Substitutions in a minibinder against a Pseudomonadota glycosyltransferase

The starting design was a 74-residue minibinder that laid its second and third helices against a mostly helical face of a glycosyltransferase from Pseudomonadota. All structures and binding effects here are model predictions, and experiments might show something different.

Target sequence: MPSLVVPSLIAPSLIVMAKQPKAGAVKRRLARGIGAVAAARFQRTTLRHTLMRLGTDPRWRTYLAVTPDSALAGSCWPSWPRISRIPQGQGDLEDRMQTLFDRMPSGPVVLVGSDIPGISRTHIADAFRLLGQADAVFGPAQDGGYWLVGFKRSPGRLAPFDDVPWSTDQALAATCANLKGRKIAFTATLSDVDTADDLESQRAFAERLIRPT

Starting binder: MERMREIIRELREIAKQPNRDKKEIERLVMEYLDLLDARQDEDFDEVGKDPDIFDELPPPVFVQLFIVIALLVA

Backbone model:
């Protein structure tokens, strides 16, 4: 066996974006049901689950991109090997996403949020596979946004995030409109854990897993 | 593991009540999350050695928490 493989060649990069989980700064419906402190802890545990599932896959390098930057050294993040922790940087969402894409090593990049427990390695692998034939890939969310965005980044830099109405059901459509002339692919549609309905969808999935017959 | 199953059972019983004890819910959820975090730290390297097992299914203990959370926020 070769004693060392140098990973300096082009490799896929996965970015997992996460906000510091603080009481009062997390999903309000969850907080009303289980308490604000427990809701923040649940968000942290969901992040740890996502990182364990996705960040252990050697097919890509995994980066945990945290906000605010002042939380970078905080103890709320896992200190697991093979997961690089980086700041999202300053600015609004579009500034932070663009900065993250721009700073990755050469190769395709996929970016996901951190509070969708249904994200699998297969979803990520499919996104990278689609970037073999497309300039950009999106994972649509049921609310008209997206849970995943990726760029091949060859040729050229893509910057589709300006003027996107993030708080509306038009976020995906607007982002795609900024990619006029580019080949766009789509992965599976998923939703965040944000409401009782979101949790009920994950409950049905989970019940299949725990019923042995 | 036994304590984690007991917590799930207790939370399921609370979810049936019309006047849920929110302080008890938070206490039990916090205890469960502490136990789950410790298990995740122990399991991290094992998941890396066999990624196909984890790729399609979340761990059972995490699944049980999702079920109970869904009942509590409905």
């Amino acid at each position: 066996m070769p004693s060392l493989v140098v990973p300096s060649l082009i490799a896929p990069s996965l970015i997992v974006m996460a906000k510091q989980p603080k009481a009062g700064a997390v999903k309000r419906r969850l907080a009303r049901g289980i308490g604000a402190v427990a809701a923040a802890r649940f968000q942290r545990t969901t992040l740890r689950h996502t990182l364990m599932r996705l960040g252990t896959d050697p097919r890509w390098r995994t980066y945990l991109a945290v906000t605010p930057d002042s939380a970078l050294a905080g103890s709320c993040w896992p200190s697991w090997p093979r997961i690089s922790r980086i700041p999202q940087g300053q600015g609004d969402l579009e500034d932070r996403m663009q900065t993250l894409f721009d700073r990755m090593p050469s190769g395709p990049v996929v970016l996901v949020g951190s509070d969708i427990p249904g994200i699998s390695r297969t979803h990520i692998a499919d996104a990278f596979r689609l970037l073999g034939q497309a300039d950009a890939v999106f994972g649509p969310a049921q609310d008209g946004g997206y849970w995943l965005v990726g760029f091949k980044r060859s040729p050229g830099r893509l910057a589709p995030f300006d003027d996107v109405p993030w708080s509306t059901d038009q976020a995906l459509a607007a982002t795609c409109a900024n990619l006029k002339g580019r080949k766009i692919a789509f992965t599976a549609t998923l939703s965040d854990v944000d409401t009782a309905d979101d949790l009920e969808s994950q409950r049905a999935f989970a019940e299949r897993l725990i019923r042995p017959t | 593991m036994e304590r984690m199953r007991e917590i799930i059972r207790e939370l399921r019983e609370i979810a049936k009540q019309p006047n849920r004890d929110k302080k008890e819910i938070e206490r039990l959820v916090m205890e469960y999350l502490d136990l789950l975090d410790a298990r995740q730290d122990e399991d991290f390297d094992e998941v890396g050695k066999d990624p196909d097992i984890f790729d399609e299914l979340p761990p059972p203990v995490f699944v049980q928490l999702f079920i109970v959370i869904a009942l509590l926020v409905a």

Binder helix 2 offered aspartates to the target's Arg41, Arg44 and Arg48, while helix 3 covered hydrophobic target residues, including Phe42 and Leu199. Each round altered the best design so far, called the reference.

Round 1 changed methionine 30 to tyrosine, leucine 33 to lysine and aspartate 37 to methionine in helix 2. All had contacted target Arg41, and Asp37 also paired with target Arg44 and Arg48. For this variant, expected binding was far weaker than the reference's. No reliable pose emerged; removing an acid and adding a base beside arginines probably hurt.

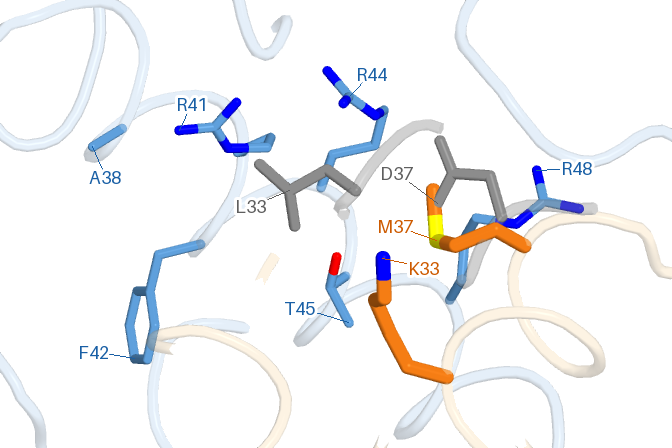
Aspartate 37 to methionine and leucine 33 to lysine near target Arg41, Arg44 and Arg48, with old side chains gray, new ones orange and target residues blue. The close-ups each come from a single predicted structure, whose polar contacts are dashed; a bond that most other predictions lack is treated as absent in the text.

Round 2 changed phenylalanine 44 to tyrosine and glycine 48 to alanine, late in helix 2. The ring had rested against target Met52, Thr56, Trp80 and Ile83, while the glycine grazed target Thr56 and Arg82. Predicted binding gave a large advantage to the variant, which became the reference. Tyr44 kept similar packing and hydrogen-bonded to the backbone of target Arg82, and Ala48's backbone also bonded to that arginine. The added hydroxyl, a steadier helix from alanine, or both may have helped.

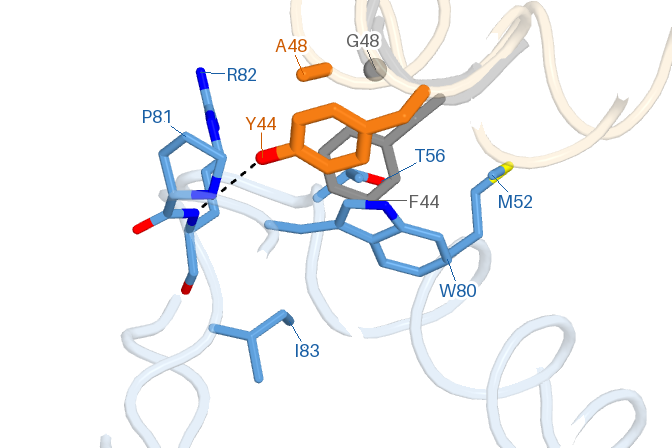
Phenylalanine 44 to tyrosine and glycine 48 to alanine beside target Met52, Trp80 and Arg82.

Round 3 changed leucine 33 to arginine, aspartate 43 to asparagine and isoleucine 69 to leucine. Leu33 and helix 3's Ile69 had shared target Phe42; Asp43 skimmed target Met52. The modelled complex bound far less tightly than the reference and had no dependable pose. Repulsion between the new arginine and target Arg41 was one possible cause.

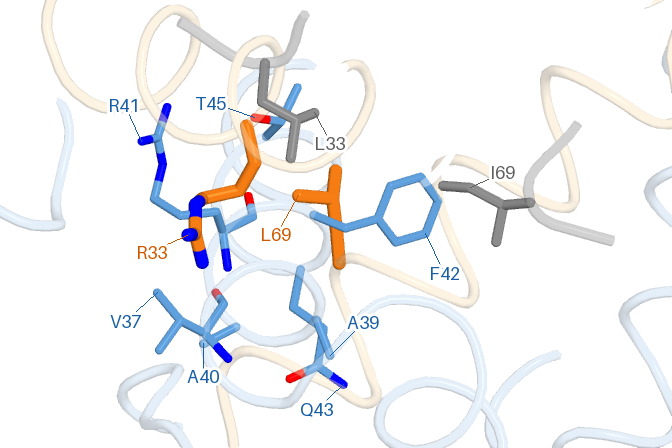
Leucine 33 to arginine and isoleucine 69 to leucine, overlaid on the earlier pose, with target Arg41 and Phe42.

Round 4 changed isoleucine 67 to glutamine, leucine 71 to tryptophan and leucine 72 to tyrosine. These helix 3 residues had lain by target Glu207, Arg203 (marginally) and Ile34, respectively. According to the prediction, the binder became far worse at holding the target. Its placement was uncertain, leaving crowding by the larger rings only a guess.

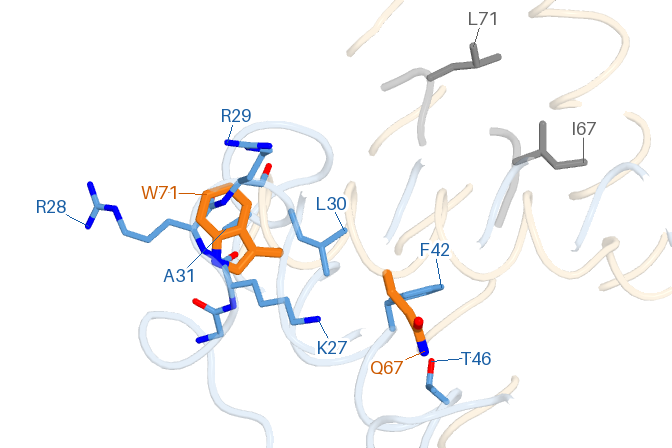
Isoleucine 67 to glutamine and leucine 71 to tryptophan, overlaid on the earlier pose, with target Leu30 and Phe42.

Round 5 changed valine 47 to tyrosine, leucine 71 to methionine and valine 73 to histidine. Val47 had touched target Met52 and Thr56, Leu71 was peripheral, and Val73 met target Arg29, Leu30 and Leu199. Set against the reference, computed binding was far inferior. The pose shifted, with Tyr47, Met71 and His73 against target Met52, Ile210 and Ile34, respectively. Larger, more polar rings may have fitted the valine sites poorly.

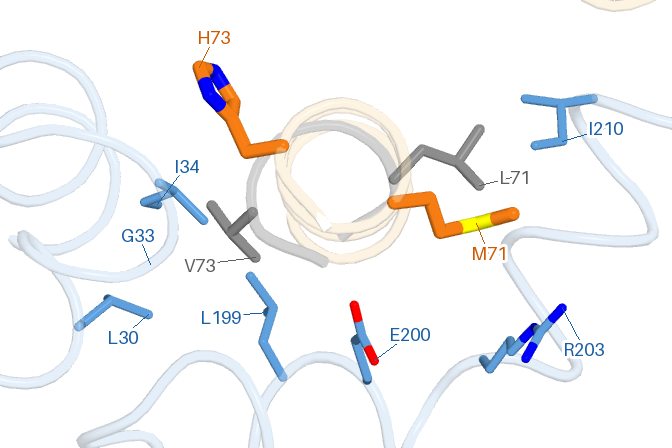
Valine 73 to histidine and leucine 71 to methionine near target Leu30, Ile34 and Ile210.

Round 6 changed leucine 33 to valine and tyrosine 44 back to phenylalanine. The leucine had contacted target Arg41, Phe42 and Thr45, and the tyrosine bonded to target Arg82. Binding was expected to be much weaker than the reference's, and no convincing pose formed. Phenylalanine lacks tyrosine's hydroxyl, but either substitution could have been responsible.

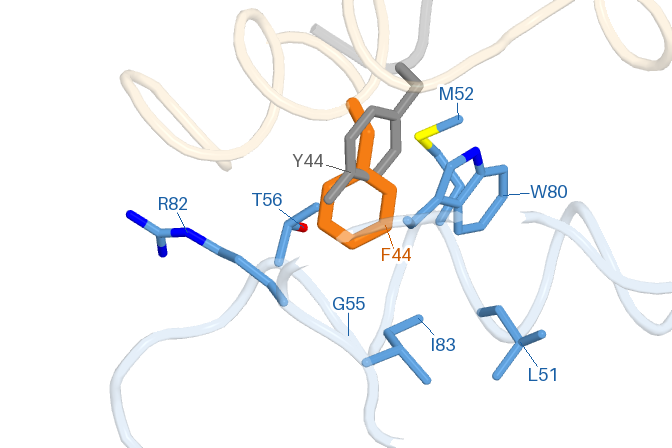
Tyrosine 44 to phenylalanine beside target Met52, Trp80 and Arg82.

Round 7 changed only methionine 30 to valine, where the methionine had lain across target Val37, Ala38 and Arg41. The advantage in predicted binding went to the variant, making it the reference. Val30 kept target Val37 and Ala38, and binder Asp34 gained a salt bridge to target Arg44, although Asp37 lost its bridge to target Arg41. The shorter side chain perhaps let the helix settle more snugly.

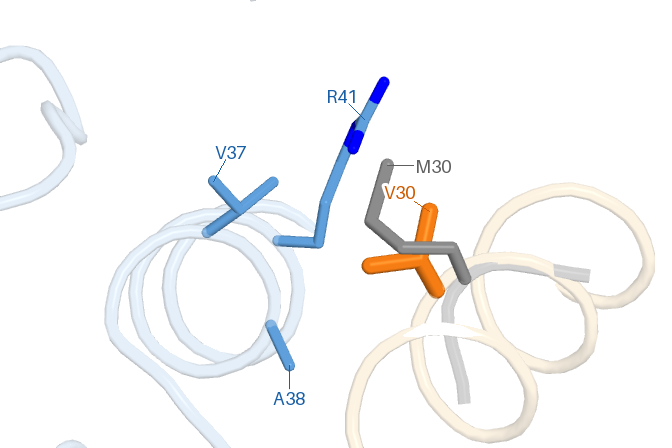
Methionine 30 to valine beside target Val37, Ala38 and Arg41.

Round 8 changed glutamate 26 to aspartate, phenylalanine 62 to leucine and phenylalanine 66 to tyrosine. Glu26 had hydrogen-bonded to the target backbone from Ala36 to Ala38. Phe62 met target Thr45 and His49, and Phe66 met target Phe42, Gln202 and Ala206. The computed complex bound far less tightly, without a trustworthy pose. Acids suit the exposed amides at the start of a helix, and aspartate may have been too short to reach them, though it was not tested alone.

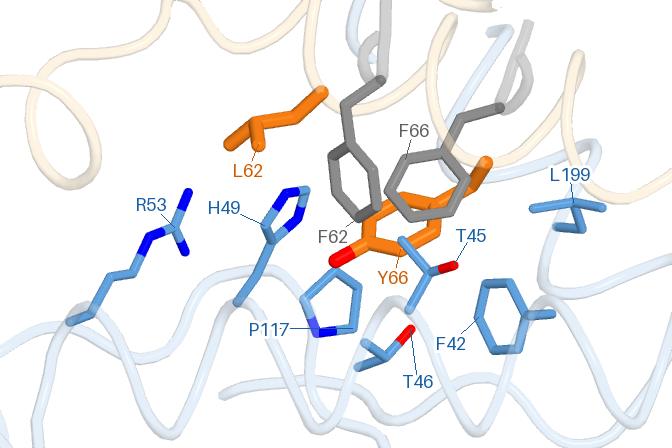
Phenylalanine 66 to tyrosine and phenylalanine 62 to leucine near target Phe42, Thr45 and His49.

Round 9 changed phenylalanine 54 to methionine and phenylalanine 62 to valine. Both had touched target His49, with Phe54 also reaching from the binder's loop to target Met52 and Arg53. The prediction left the binder about as good at holding the target, so the reference stayed. Met54 kept the same partners, while Val62 lost steady contact, suggesting neither ring was essential here.

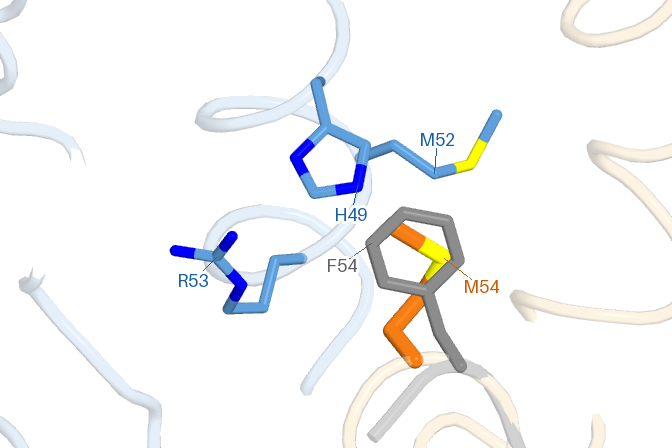
Phenylalanine 54 to methionine beside target His49, Met52 and Arg53.

Round 10 again changed phenylalanine 54 to methionine, adding proline 58 to isoleucine at a loop position that had brushed target Leu209. Modelled binding was practically indistinguishable from the reference's, and neither substitution was kept. Met54 again preserved its contacts, and Ile58 settled against target Leu209 without evident benefit.

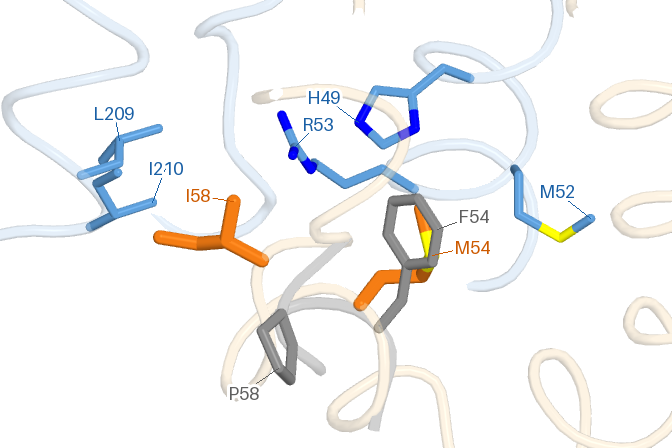
Phenylalanine 54 to methionine and proline 58 to isoleucine near target Met52 and Leu209.

Round 11 changed glutamine 40 to asparagine and isoleucine 67 to tyrosine. Gln40 had hydrogen-bonded to target Arg48, and Ile67 leaned on target Glu207. Expected binding was on par with the reference, which stood. Tyr67 kept the same partner, while the shorter Asn40 lost the hydrogen bond, which apparently mattered little.

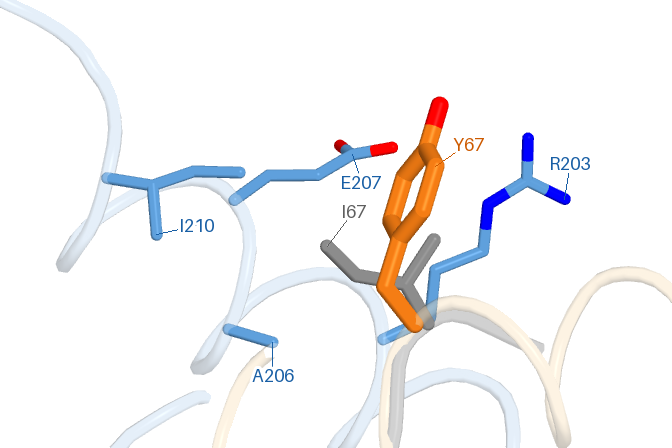
Isoleucine 67 to tyrosine near target Arg203, Glu207 and Ile210.

Round 12 changed leucine 33 to serine, opposite target Arg41, Phe42 and Thr45. Predicted binding was roughly a tie, leaving the reference in place. Ser33 retained only target Arg41, but binder Phe62 gained target Phe42, Thr46 and Pro117, plausibly compensating for the missing leucine.

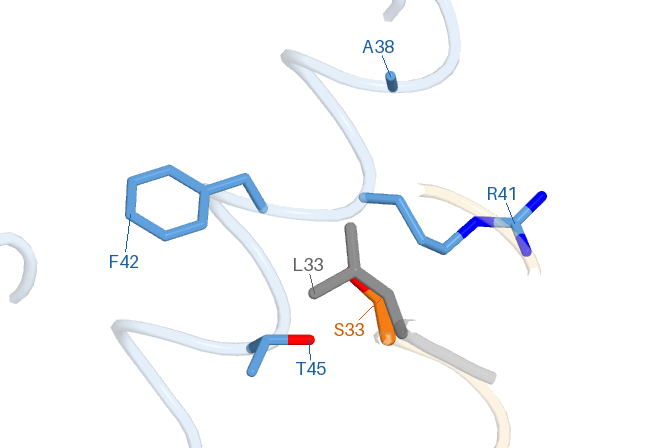
Leucine 33 to serine beside target Arg41, Phe42 and Thr45.

Round 13 changed leucine 36 to alanine, where helix 2 had touched target Thr45. The modelled complex bound about as tightly as the reference, and the substitution was not kept. Ala36 made no lasting contact, but new packing elsewhere, including binder Pro59 against target His49, may have offset that.

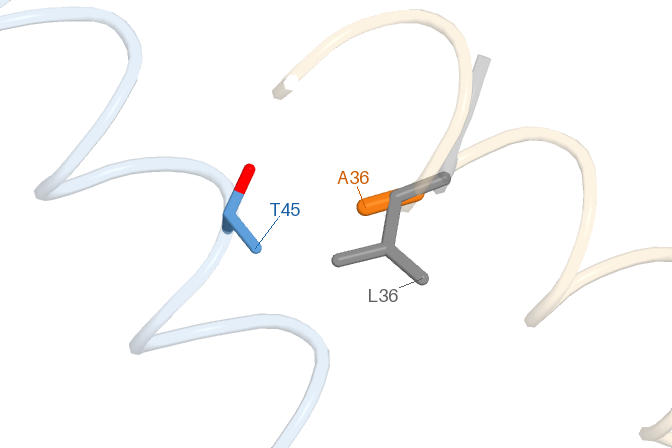
Leucine 36 to alanine beside target Thr45.

Round 14 changed leucine 33 to valine alone, again facing target Arg41, Phe42 and Thr45. According to the prediction, the binder became much worse at holding the target. It adopted a different pose, with Val33 touching only target Thr45. Since serine was tolerated, valine's branching next to the backbone seemed a likelier problem here than lost bulk. This substitution might also account for round 6.

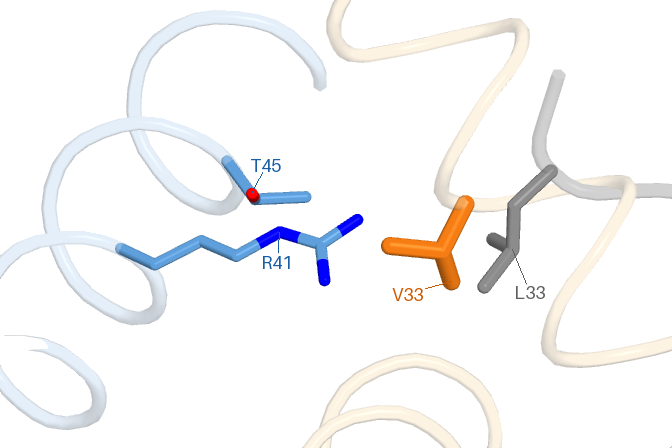
Leucine 33 to valine near target Arg41 and Thr45, with the old binder overlaid on the new pose.

Round 15 changed alanine 74 to serine at the binder's C-terminus, which had no stable target contact. Set against the reference, computed binding was essentially indistinguishable, and alanine stayed. The serine also remained off the interface, presumably explaining the result.

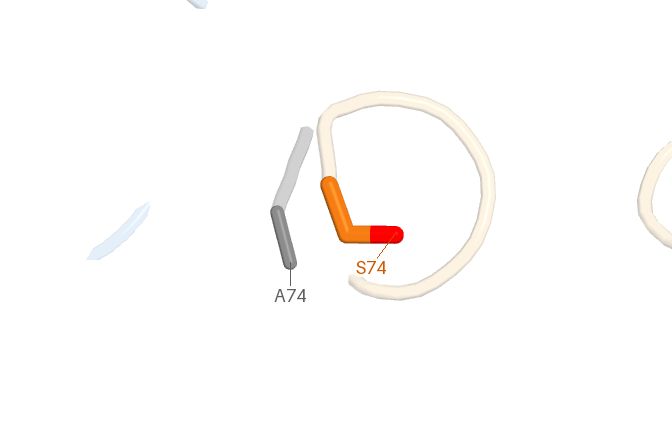
Alanine 74 to serine, with no target residue close enough to draw.

Round 16 changed methionine 4 to leucine, leucine 33 to serine and glutamine 40 to leucine. Met4 had sat off the interface in helix 1, Leu33 against target Arg41, Phe42 and Thr45, and Gln40 bonded to target Arg48. Expected binding was stronger, and the variant became the reference. Leu4 stayed out of contact, Ser33's backbone hydrogen-bonded to target Thr45, and Leu40 nestled among target Arg48, His49, Met52 and Trp80. Serine alone had tied, so Leu40's hydrophobic packing was a plausible contributor, though never isolated.

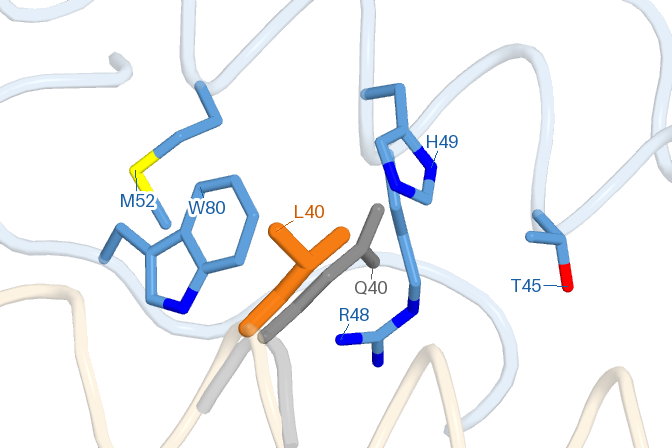
Glutamine 40 to leucine among target Arg48, His49, Met52 and Trp80.

Round 17 changed valine 63 to proline, where helix 3 had rested on target Ile210. The advantage in predicted binding went to the reference. Pro63 made no steady contact, and binder Phe62 and Phe66 lost target Pro117 and Leu199, respectively. Proline's constrained backbone may have disturbed this stretch of helix.

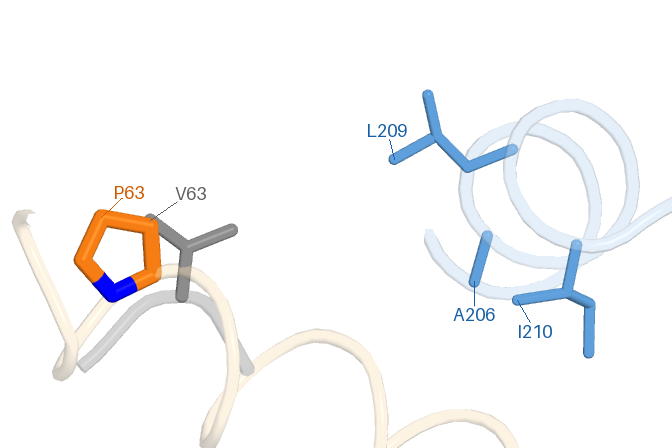
Valine 63 to proline near target Ala206, Leu209 and Ile210.

The best design overall came from round 16 and was predicted to bind far better than the start. It carried the new residues Leu4, Val30, Ser33, Leu40, Tyr44 and Ala48.

Final binder: MERLREIIRELREIAKQPNRDKKEIERLVVEYSDLLDARLDEDYDEVAKDPDIFDELPPPVFVQLFIVIALLVA

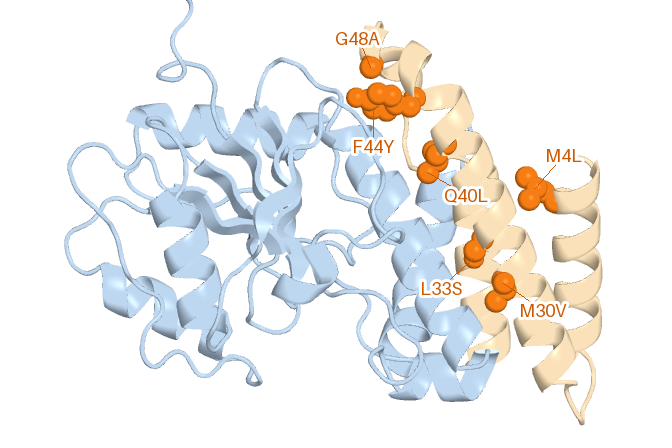
The final complex, with the target pale blue, the binder pale orange and side chains differing from the start as orange spheres.

The predictions favored an acidic binder helix 2, with Glu26 capping the target helix at Ala36 to Ala38, and Asp34, Asp37 and Asp41 facing the target's Arg41, Arg44 and Arg48. Alongside these they favored a compact valine at binder position 30 and, within combined substitutions, leucine at 40 and tyrosine at 44 against target Met52 and Trp80, plus alanine at 48. Binder position 33 accepted leucine or serine. In helix 3, hydrophobic Phe62, Phe66, Ile69 and Val73 covered the target surface around Leu30, Ile34, Phe42 and Leu199, while binder positions 36, 54, 58 and 74 tolerated the changes tried.

The clearest things to avoid in the binder were valine at 33 and proline at 63. Positive charge at 33, losing the acid at 37, shortening Glu26 and bulky rings at 71 to 73 also looked unfavorable in the predictions, but each appeared only alongside other substitutions.